# Substitutions in a nanobody against an SCP2 domain-containing protein

The target was an SCP2 domain-containing protein from Actinomycetota.

Target sequence: MAYFKDAQEVYDTLGKLFQDLASDEELAPKFRKADTIVRYEYREPESTITVRLQEGQPGDVDFGESDMEPEVVMSMEADTAHRFWLGQVNVTVALARGQIKARGPVAKILRLVPLTKPVFPRYKAQLESQGRTDLIEA

Starting nanobody, numbered sequentially along the chain: QLQLVESGGGLVQAGGSMRLSCAASGSAFTLVNGWHRQAPGKQRELVAAILMEDKYYDDSVKGRFTISRDNTKNTVYLQMNSLKVEDTAVYYCARVAFDNNPMKYYWGQGTQVTVSS

Co-folded model of the target and the binder:
């Protein structure tokens, strides 16, 4: 049913992905141009990841409680987030079906969407290096 | 407050064509336009959607249905060609729009499409 049994598994997979992206020499500069703080609120399991994407700031990533004030909040099941970062989710479909919900300035949200596609192969490679090919074959 | 009104449904013979229209009144920034359908005894399903320039079609209608919009009329269309009996359903237009900072979903009342063999 669910890919993840608890929030720690989410942090070990999706959380690690976001930490590595926030410090990536190639991709992090592109994400920082969004100039925002994004909070991902996941369900089943309940988990929260907050990411700073701002020029001239550290690429902080918090799991759970965070003192960062998000401008953009994305809400979805953890399984939807997992499939999204594997490149298996059409964002137009997910939005149309209510699988992904967003709160925040629409211009910032639209700017973030095209930045995600180069990440998909990184998440798959990360899961392989973690010995979690079970998460690739849903 | 955004309101959506469908029109253009009715009875059509298999192999025929029909165009549905969805006119919107009110003001909100629309992120996604969509067409859903619900056949008797089935769950409502997404048929087609458009976000900016990206279009999605369900596999069952791909190549036969076209979603389009006319921003000057605030209207979204679904052109349905080569209709099949299994396309019989109530068709609903929907919008995902921002009205003061959470996303909201707006639905029309639905229009019946009946395809006879």
């Amino acid at each position: 049913m669910a890919y993840f049994k608890d929030a720690q598994e989410v942090y070990d997979t999706l959380g690690k992905l976001f930490q590595d992206l926030a410090s990536d020499e190639e991709l992090a500069p592109k994400f920082r141009k969004a100039d925002t703080i994004v909070r991902y609120e996941y369900r089943e399991p309940e988990s929260t990841i907050t990411v700073r994407l701002q020029e001239g700031q550290p690429g902080d990533v918090d799991f759970g409680e965070s003192d960062m004030e998000p401008e953009v909040v994305m809400s979805m099941e953890a399984d939807t987030a997992h499939r999204f970062w594997l490149g298996q989710v059409n964002v137009t479909v997910a939005l149309a079906r209510g699988q992904i919900k967003a709160r925040g300035p629409v211009a910032k949200i639209l700017r973030l969407v095209p930045l995600t596609k180069p990440v998909f192969p990184r998440y798959k490679a990360q899961l392989e290096s973690q010995g979690r090919t079970d998460l690739i074959e849903a | 407050q955004l309101q959506l009104v469908e029109s253009g449904g009715g009875l059509v013979q298999a192999g025929g064509s029909m165009r549905l229209s969805c006119a919107a009144s009110g003001s909100a920034f629309t992120l996604v336009n969509g067409w859903h359908r619900q056949a008797p005894g089935k769950q409502r399903e997404l048929v087609a959607a458009i976000l900016m320039e990206d279009k999605y079609y369900d596999d069952s209608v791909k190549g036969r249905f076209t979603i389009s919009r006319d921003n000057t009329k605030n209207t979204v269309y679904l052109q349905m060609n080569s209709l099949k009996v299994e396309d019989t359903a109530v068709y609903y237009c929907a919008r995902v729009a921002f009205d003061n900072n959470p996303m909201k979903y707006y639905w029309g009342q639905g229009t019946q499409v009946t395809v006879s063999s």

All structures and outcomes described here were computed predictions, not measurements.

## A49I/L51V/Y56G

The predicted effect of A49I/L51V/Y56G on binding was strongly unfavorable. In CDR2 of the starting binder, L51 lay against target T92, Y56 rested on target V93, and A49 grazed target T92 and A96. The mutant could not be placed reliably on the target, so its contacts offered no explanation, and no single substitution could be blamed. The starting design remained the incumbent.

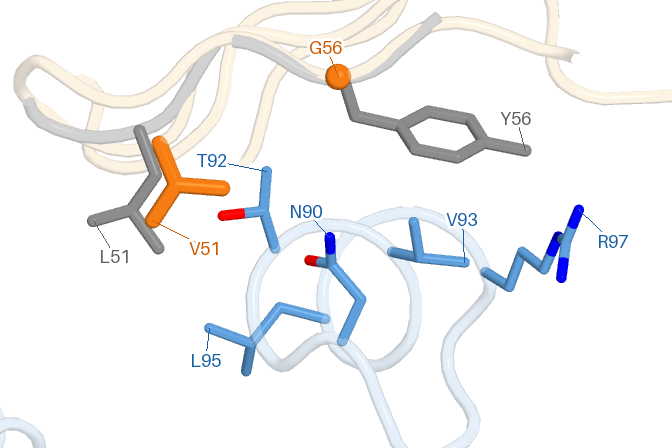
L51V and Y56G, laid onto the earlier design's pose near target T92, V93 and L95, with old side chains gray, new ones orange and target residues blue. The close-ups each come from a single predicted structure, whose polar contacts are dashed; the discussion ignores those that don't recur across predictions.

## L31E

L31E was modelled next and judged unfavorable for binding. Binder L31, in CDR1, had nestled against target L95 and L110, whereas glutamate found no lasting partner. Nearby binder F29 also lost target V106 and L110. A charged carboxylate was probably too costly to bury against this hydrophobic patch, and leucine was retained.

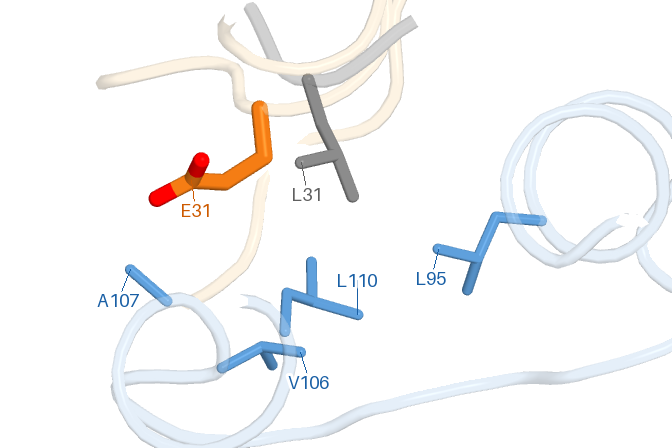
L31E beside target L95, V106 and L110.

## M103I

Taken on its own, M103I appeared to disfavor binding in the prediction. Binder M103, in CDR3, had touched target L95, K101 and A102 and formed a backbone hydrogen bond with A102. Isoleucine kept only the packing against target A102. The shorter, β-branched side chain plausibly lacked the reach of methionine, which stayed in the incumbent.

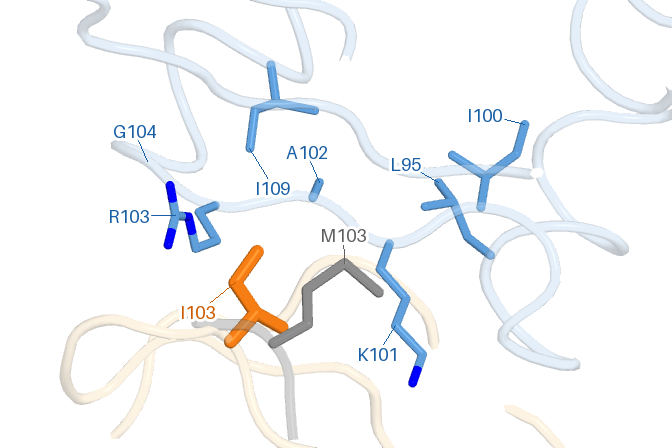
M103I beside target L95, K101 and A102.

## L51Q/V96Y/Y105W

Binding of L51Q/V96Y/Y105W was expected to be far worse than that of the incumbent. Before the change, binder L51 met target T92, and binder V96 lightly brushed target L95 and A96. Binder Y105 lay on target G98 and hydrogen-bonded to the backbone of target L95 and G98. No dependable complex emerged for the mutant, which was discarded with the cause unresolved.

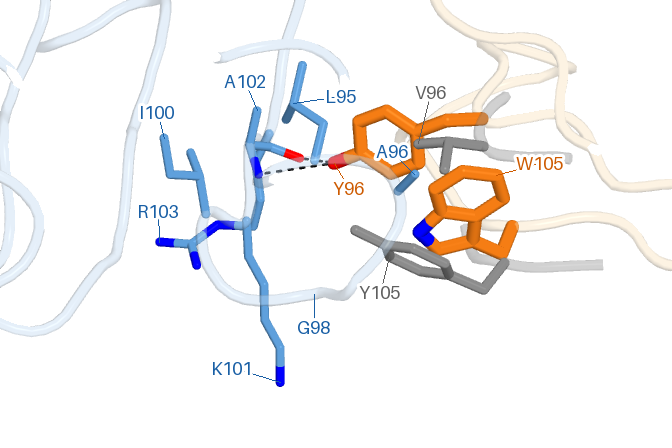
Y105W and V96Y near target L95, A96 and G98.

## V32N/N101D/Y105F

Introducing V32N/N101D/Y105F greatly decreased predicted affinity. In CDR1, asparagine kept V32's contact with target A96 but exchanged packing on target L95 for a hydrogen bond to the backbone of target T92. In CDR3, aspartate lost N101's backbone bond to target G104, while phenylalanine, lacking a hydroxyl, lost the hydrogen bonds of Y105. Any of these losses might have mattered, and none of the substitutions was kept.

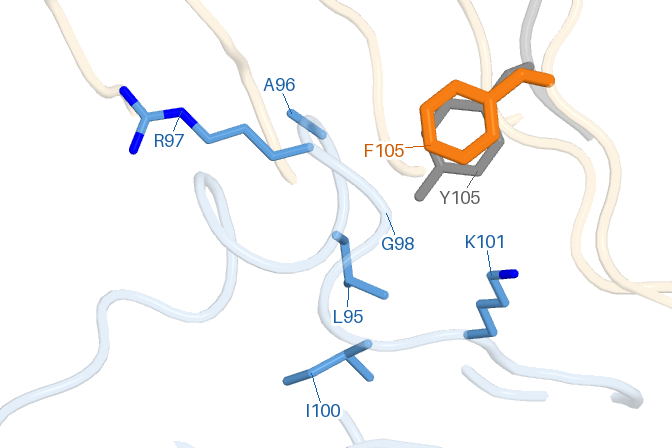
Y105F beside target L95, A96 and G98.

## F29N/L51I/F98I

The computed effect of F29N/L51I/F98I was unfavorable for binding. Binder F29 had covered target V106 and L110, but asparagine made no persistent contact. Binder I98 lost the packing of F98 against target A102, V106 and I109, although binder I51 added target L95 and L110. Reduced hydrophobic cover around target V106 was a plausible cause, but the substitutions were not separated here. The incumbent stood.

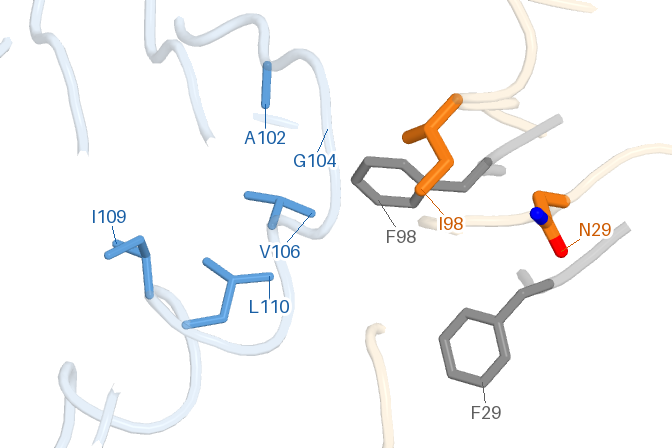
F98I and F29N near target A102, V106, I109 and L110.

## L51M

When L51M was evaluated, the prediction was favorable for binding. Leucine at this CDR2 position had reached only target T92, whereas methionine also reached target V91 and L95. Its longer, flexible side chain seemingly fitted the helical surface well enough to outweigh a lost contact between binder F98 and target A102. This mutant became the incumbent.

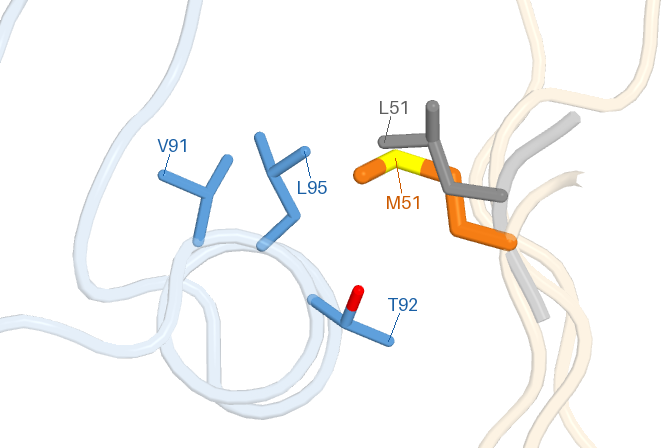
L51M beside target V91, T92 and L95.

## Y56L

By itself, Y56L was predicted to disfavor binding strongly. Binder Y56 had rested on target V93, and leucine kept that contact while adding target N90 and T92. The contacts therefore did not explain the decline. This CDR2 site may have preferred a side chain bearing a polar group, and tyrosine was retained.

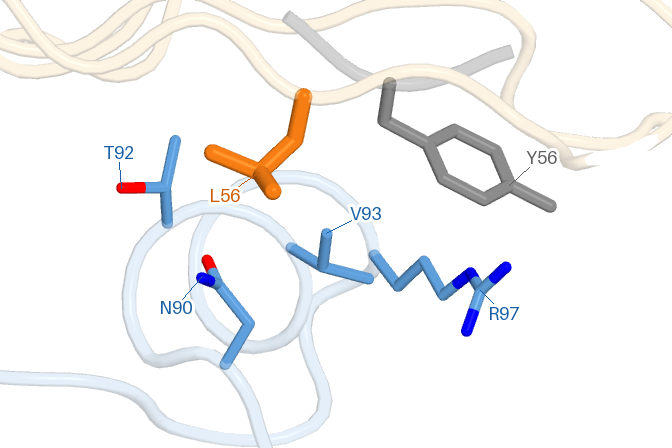
Y56L beside target N90, T92 and V93.

## M51Q/D54A/Y105D

Modelled binding of M51Q/D54A/Y105D was much poorer than that of the incumbent. Binder Q51 hydrogen-bonded to target T92 but gave up target V91 and L95, while alanine removed binder D54's hydrogen bond to that same threonine. Binder D105 replaced the tyrosine's contacts with a salt bridge to target K101. Binder F29 and F98 also lost hydrophobic contacts. The new polar interactions apparently could not repay these losses, and the mutant was dropped.

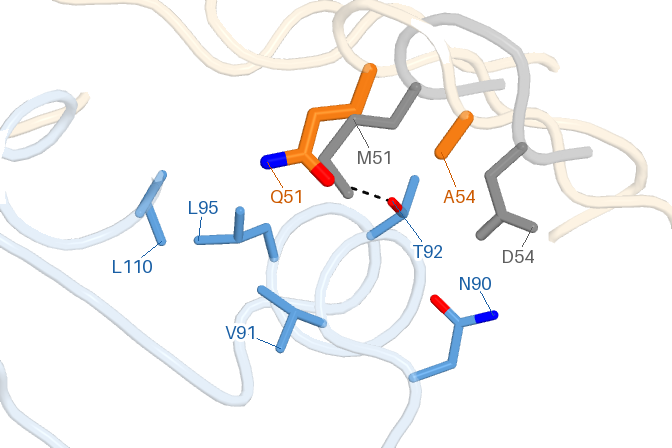
M51Q and D54A near target V91, T92 and L95.

## F98I

Introducing F98I left predicted affinity about the same. Isoleucine at this CDR3 position held on to target V106 but lost target I109. Elsewhere, binder M103 lost its backbone bond, while binder L31 and M51 picked up target L110, perhaps in compensation. The aromatic ring thus seemed dispensable in this background, but with no gain from replacing it, F98 stayed.

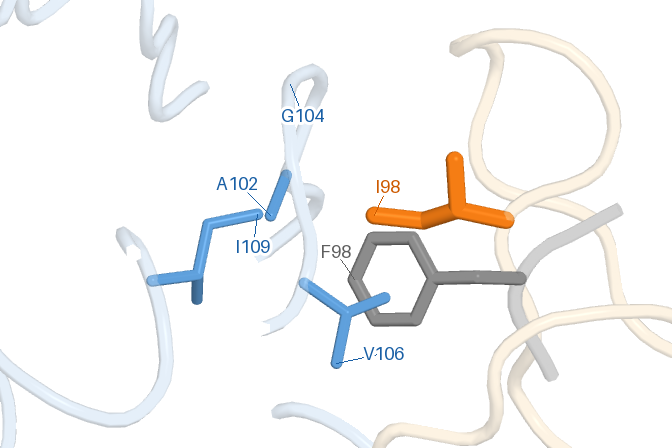
F98I beside target A102, V106 and I109.

## P102I

P102I had a favorable effect on predicted binding. Both proline and isoleucine at this CDR3 position only skimmed target A102 and R103, so direct contact did not account for the gain. However, binder F98 regained target A102, and binder Y105 regained its hydrogen bond to the backbone of target G98. Removing proline's backbone constraint may have let the loop settle better. The incumbent now carried L51M/P102I.

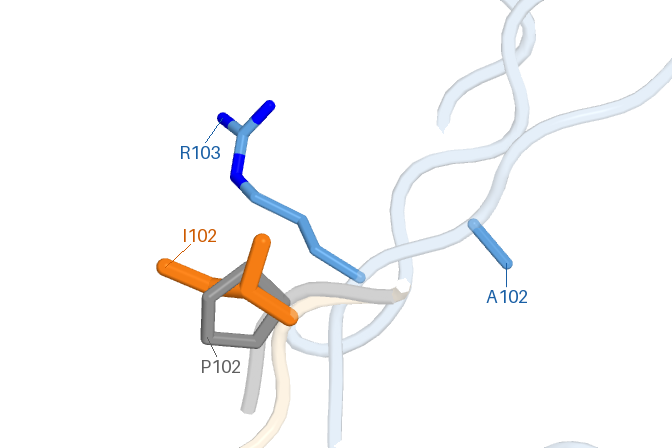
P102I beside target A102 and R103.

## Y56R/I102L/Y105Q

Y56R/I102L/Y105Q was assessed as roughly neutral for predicted binding. Binder R56 kept target V93 and added target N90 and T92, while binder L102 stayed at the fringe of the interface. Binder Q105 hydrogen-bonded to the backbone of target A96 in place of L95 and G98. These positions seemed to tolerate some variety, although opposing effects could have cancelled. The incumbent was unchanged.

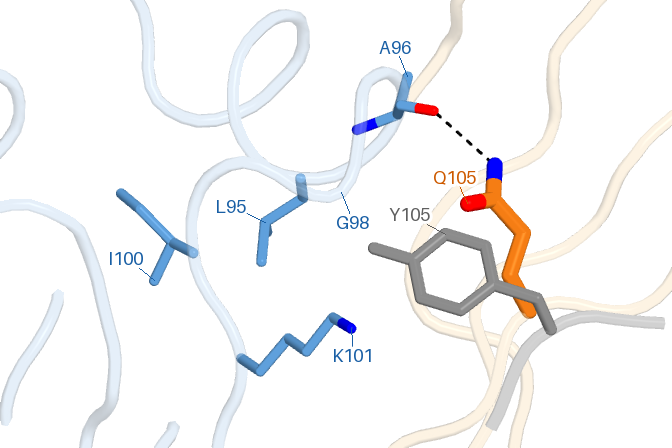
Y105Q near target L95, A96 and G98.

## Y56N

In isolation, Y56N appeared neutral for computed binding. Asparagine preserved the contact with target V93 and added a hydrogen bond to target N90, while binder M51 lost target V91. Set beside Y56L, this suggested that a polar group mattered more than size at binder position 56. The substitution was not carried forward.

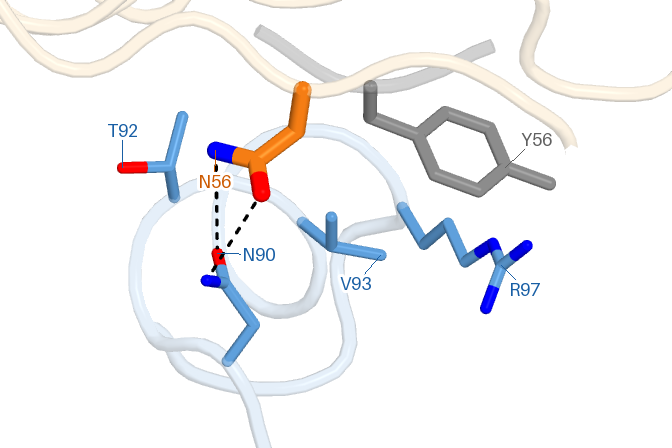
Y56N beside target N90, T92 and V93.

## A49M

A49M was expected to bind far less well than the incumbent. The small alanine in CDR2 had only just reached target T92 and A96. Methionine pressed against both, but binder framework residue L46 lost its contact with target A96. The extra bulk may have crowded a closely fitting part of the interface, and alanine was kept.

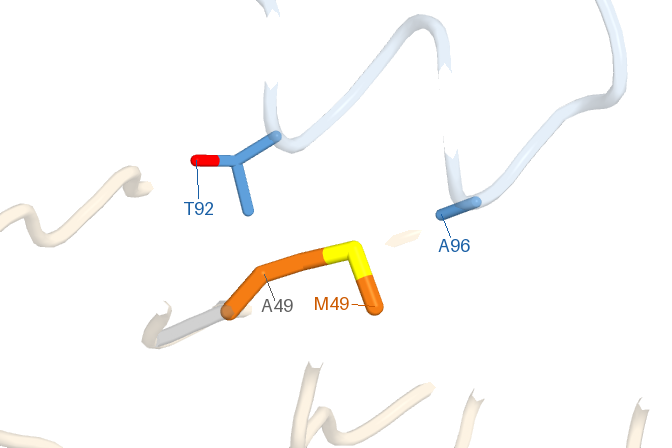
A49M near target T92 and A96, with the old binder laid onto the new pose.

## D54H

Introducing D54H left modelled affinity essentially unchanged. In the incumbent, this CDR2 aspartate made only glancing contact with target T92, as did histidine in the mutant. The hydrogen bond that binder D54 had formed in some earlier structures was already absent, so there was probably little to lose. The incumbent was retained.

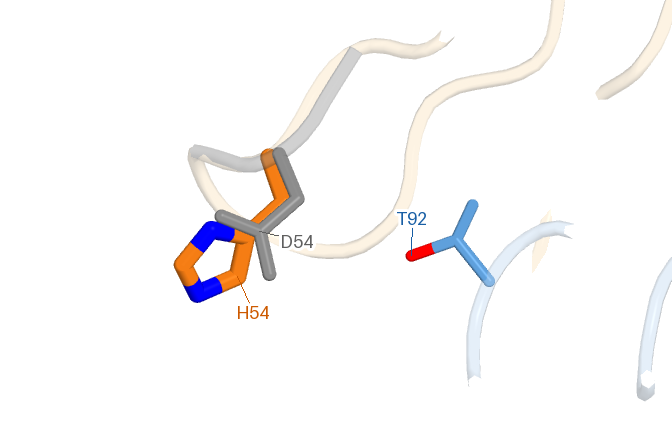
D54H beside target T92.

## N33K/M52F/Y105T

The predicted effect of N33K/M52F/Y105T was favorable for binding. Binder M52, in CDR2, had no stable contact in the incumbent, whereas phenylalanine settled against target L110. Binder position 33, in CDR1, made no consistent contact with either side chain, and threonine gave up the hydrogen bonds and packing of binder Y105. The new hydrophobic contact was one possible explanation, but no mutant isolated it. All three substitutions entered the incumbent.

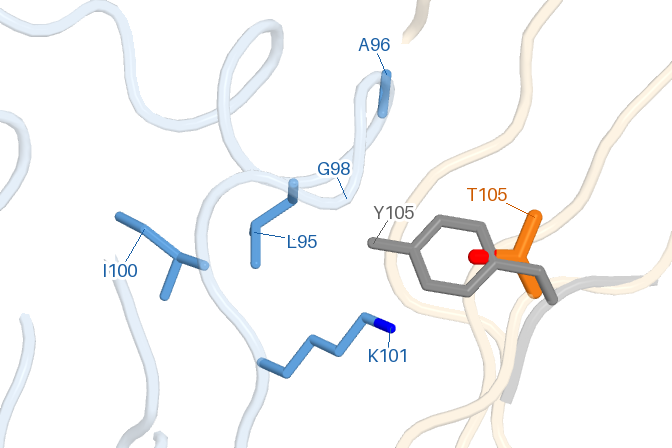
Y105T near target L95, A96 and G98.

## I50L

I50L was modelled and judged approximately neutral for binding. Either isomer at this CDR2 position scarcely reached target T92, and no contacts changed elsewhere. Moving a branch point in a side chain so little involved with the target presumably made little difference. Isoleucine stayed.

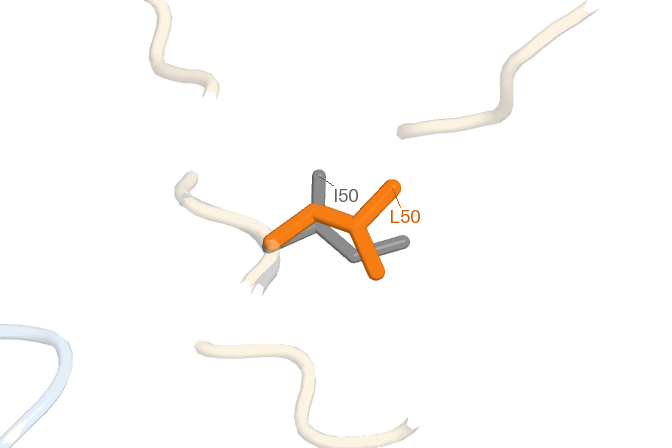
I50L, with no target residue close enough to be drawn.

## M103V

Taken alone, M103V was predicted to disfavor binding. Valine preserved the backbone hydrogen bond and packing with target A102 but lost target L95 and K101. Binder L31 also lost target L95, although binder V96 gained it. Because M103I and M103V both fared worse, and only the former broke the backbone bond, methionine's reach was the likelier requirement. The incumbent kept M103.

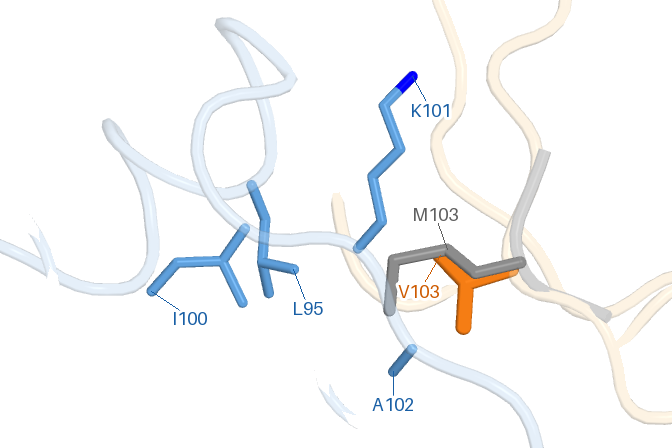
M103V beside target L95, K101 and A102.

## N33K/L51M/M52F/P102I/Y105T

The best design overall carried N33K/L51M/M52F/P102I/Y105T. Its predicted binding was far better than that of the starting nanobody, and its interface was modelled with confidence.

Final sequence: QLQLVESGGGLVQAGGSMRLSCAASGSAFTLVKGWHRQAPGKQRELVAAIMFEDKYYDDSVKGRFTISRDNTKNTVYLQMNSLKVEDTAVYYCARVAFDNNIMKTYWGQGTQVTVSS

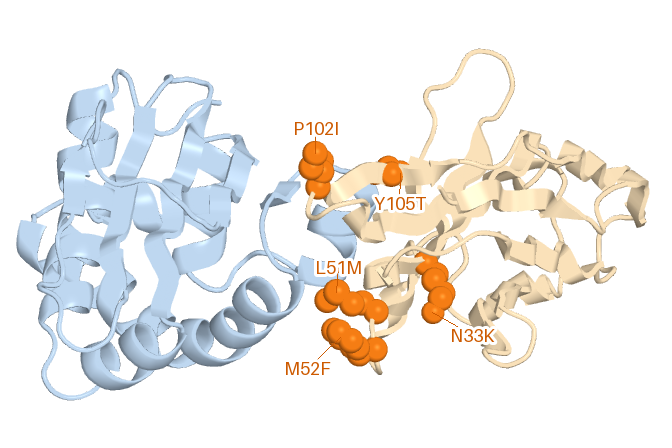
The whole final complex, with the target pale blue, the binder pale orange and the side chains that differ from the start shown as orange spheres.

The predictions favored broad hydrophobic cover of the target's helical surface. Binder L31, V32, L46 and M51 covered the stretch from target V91 to R97, while binder F29, F52 and F98 covered target V106, I109 and L110. Alongside this patch, binder N101 and M103 formed backbone hydrogen bonds with target G104 and A102, respectively.

Long, flexible methionines were preferred at binder positions 51 and 103, where both reached target L95. Position 31 favored leucine over glutamate, position 49 favored alanine over methionine, and position 102 did better with isoleucine than with proline. Position 56 accepted tyrosine or asparagine, and position 98 accepted phenylalanine or isoleucine. Binder K33, F52 and T105 were supported only as a group.

The predictions argued against a negative charge at binder position 31, bulk at 49, leucine at 56 and β-branched residues at 103. Polar replacements at 29, 32 and 51 also fared poorly, though they were tried only in combinations. Added contacts alone were an unreliable guide, since both A49M and Y56L touched more of the target while sharply lowering predicted affinity.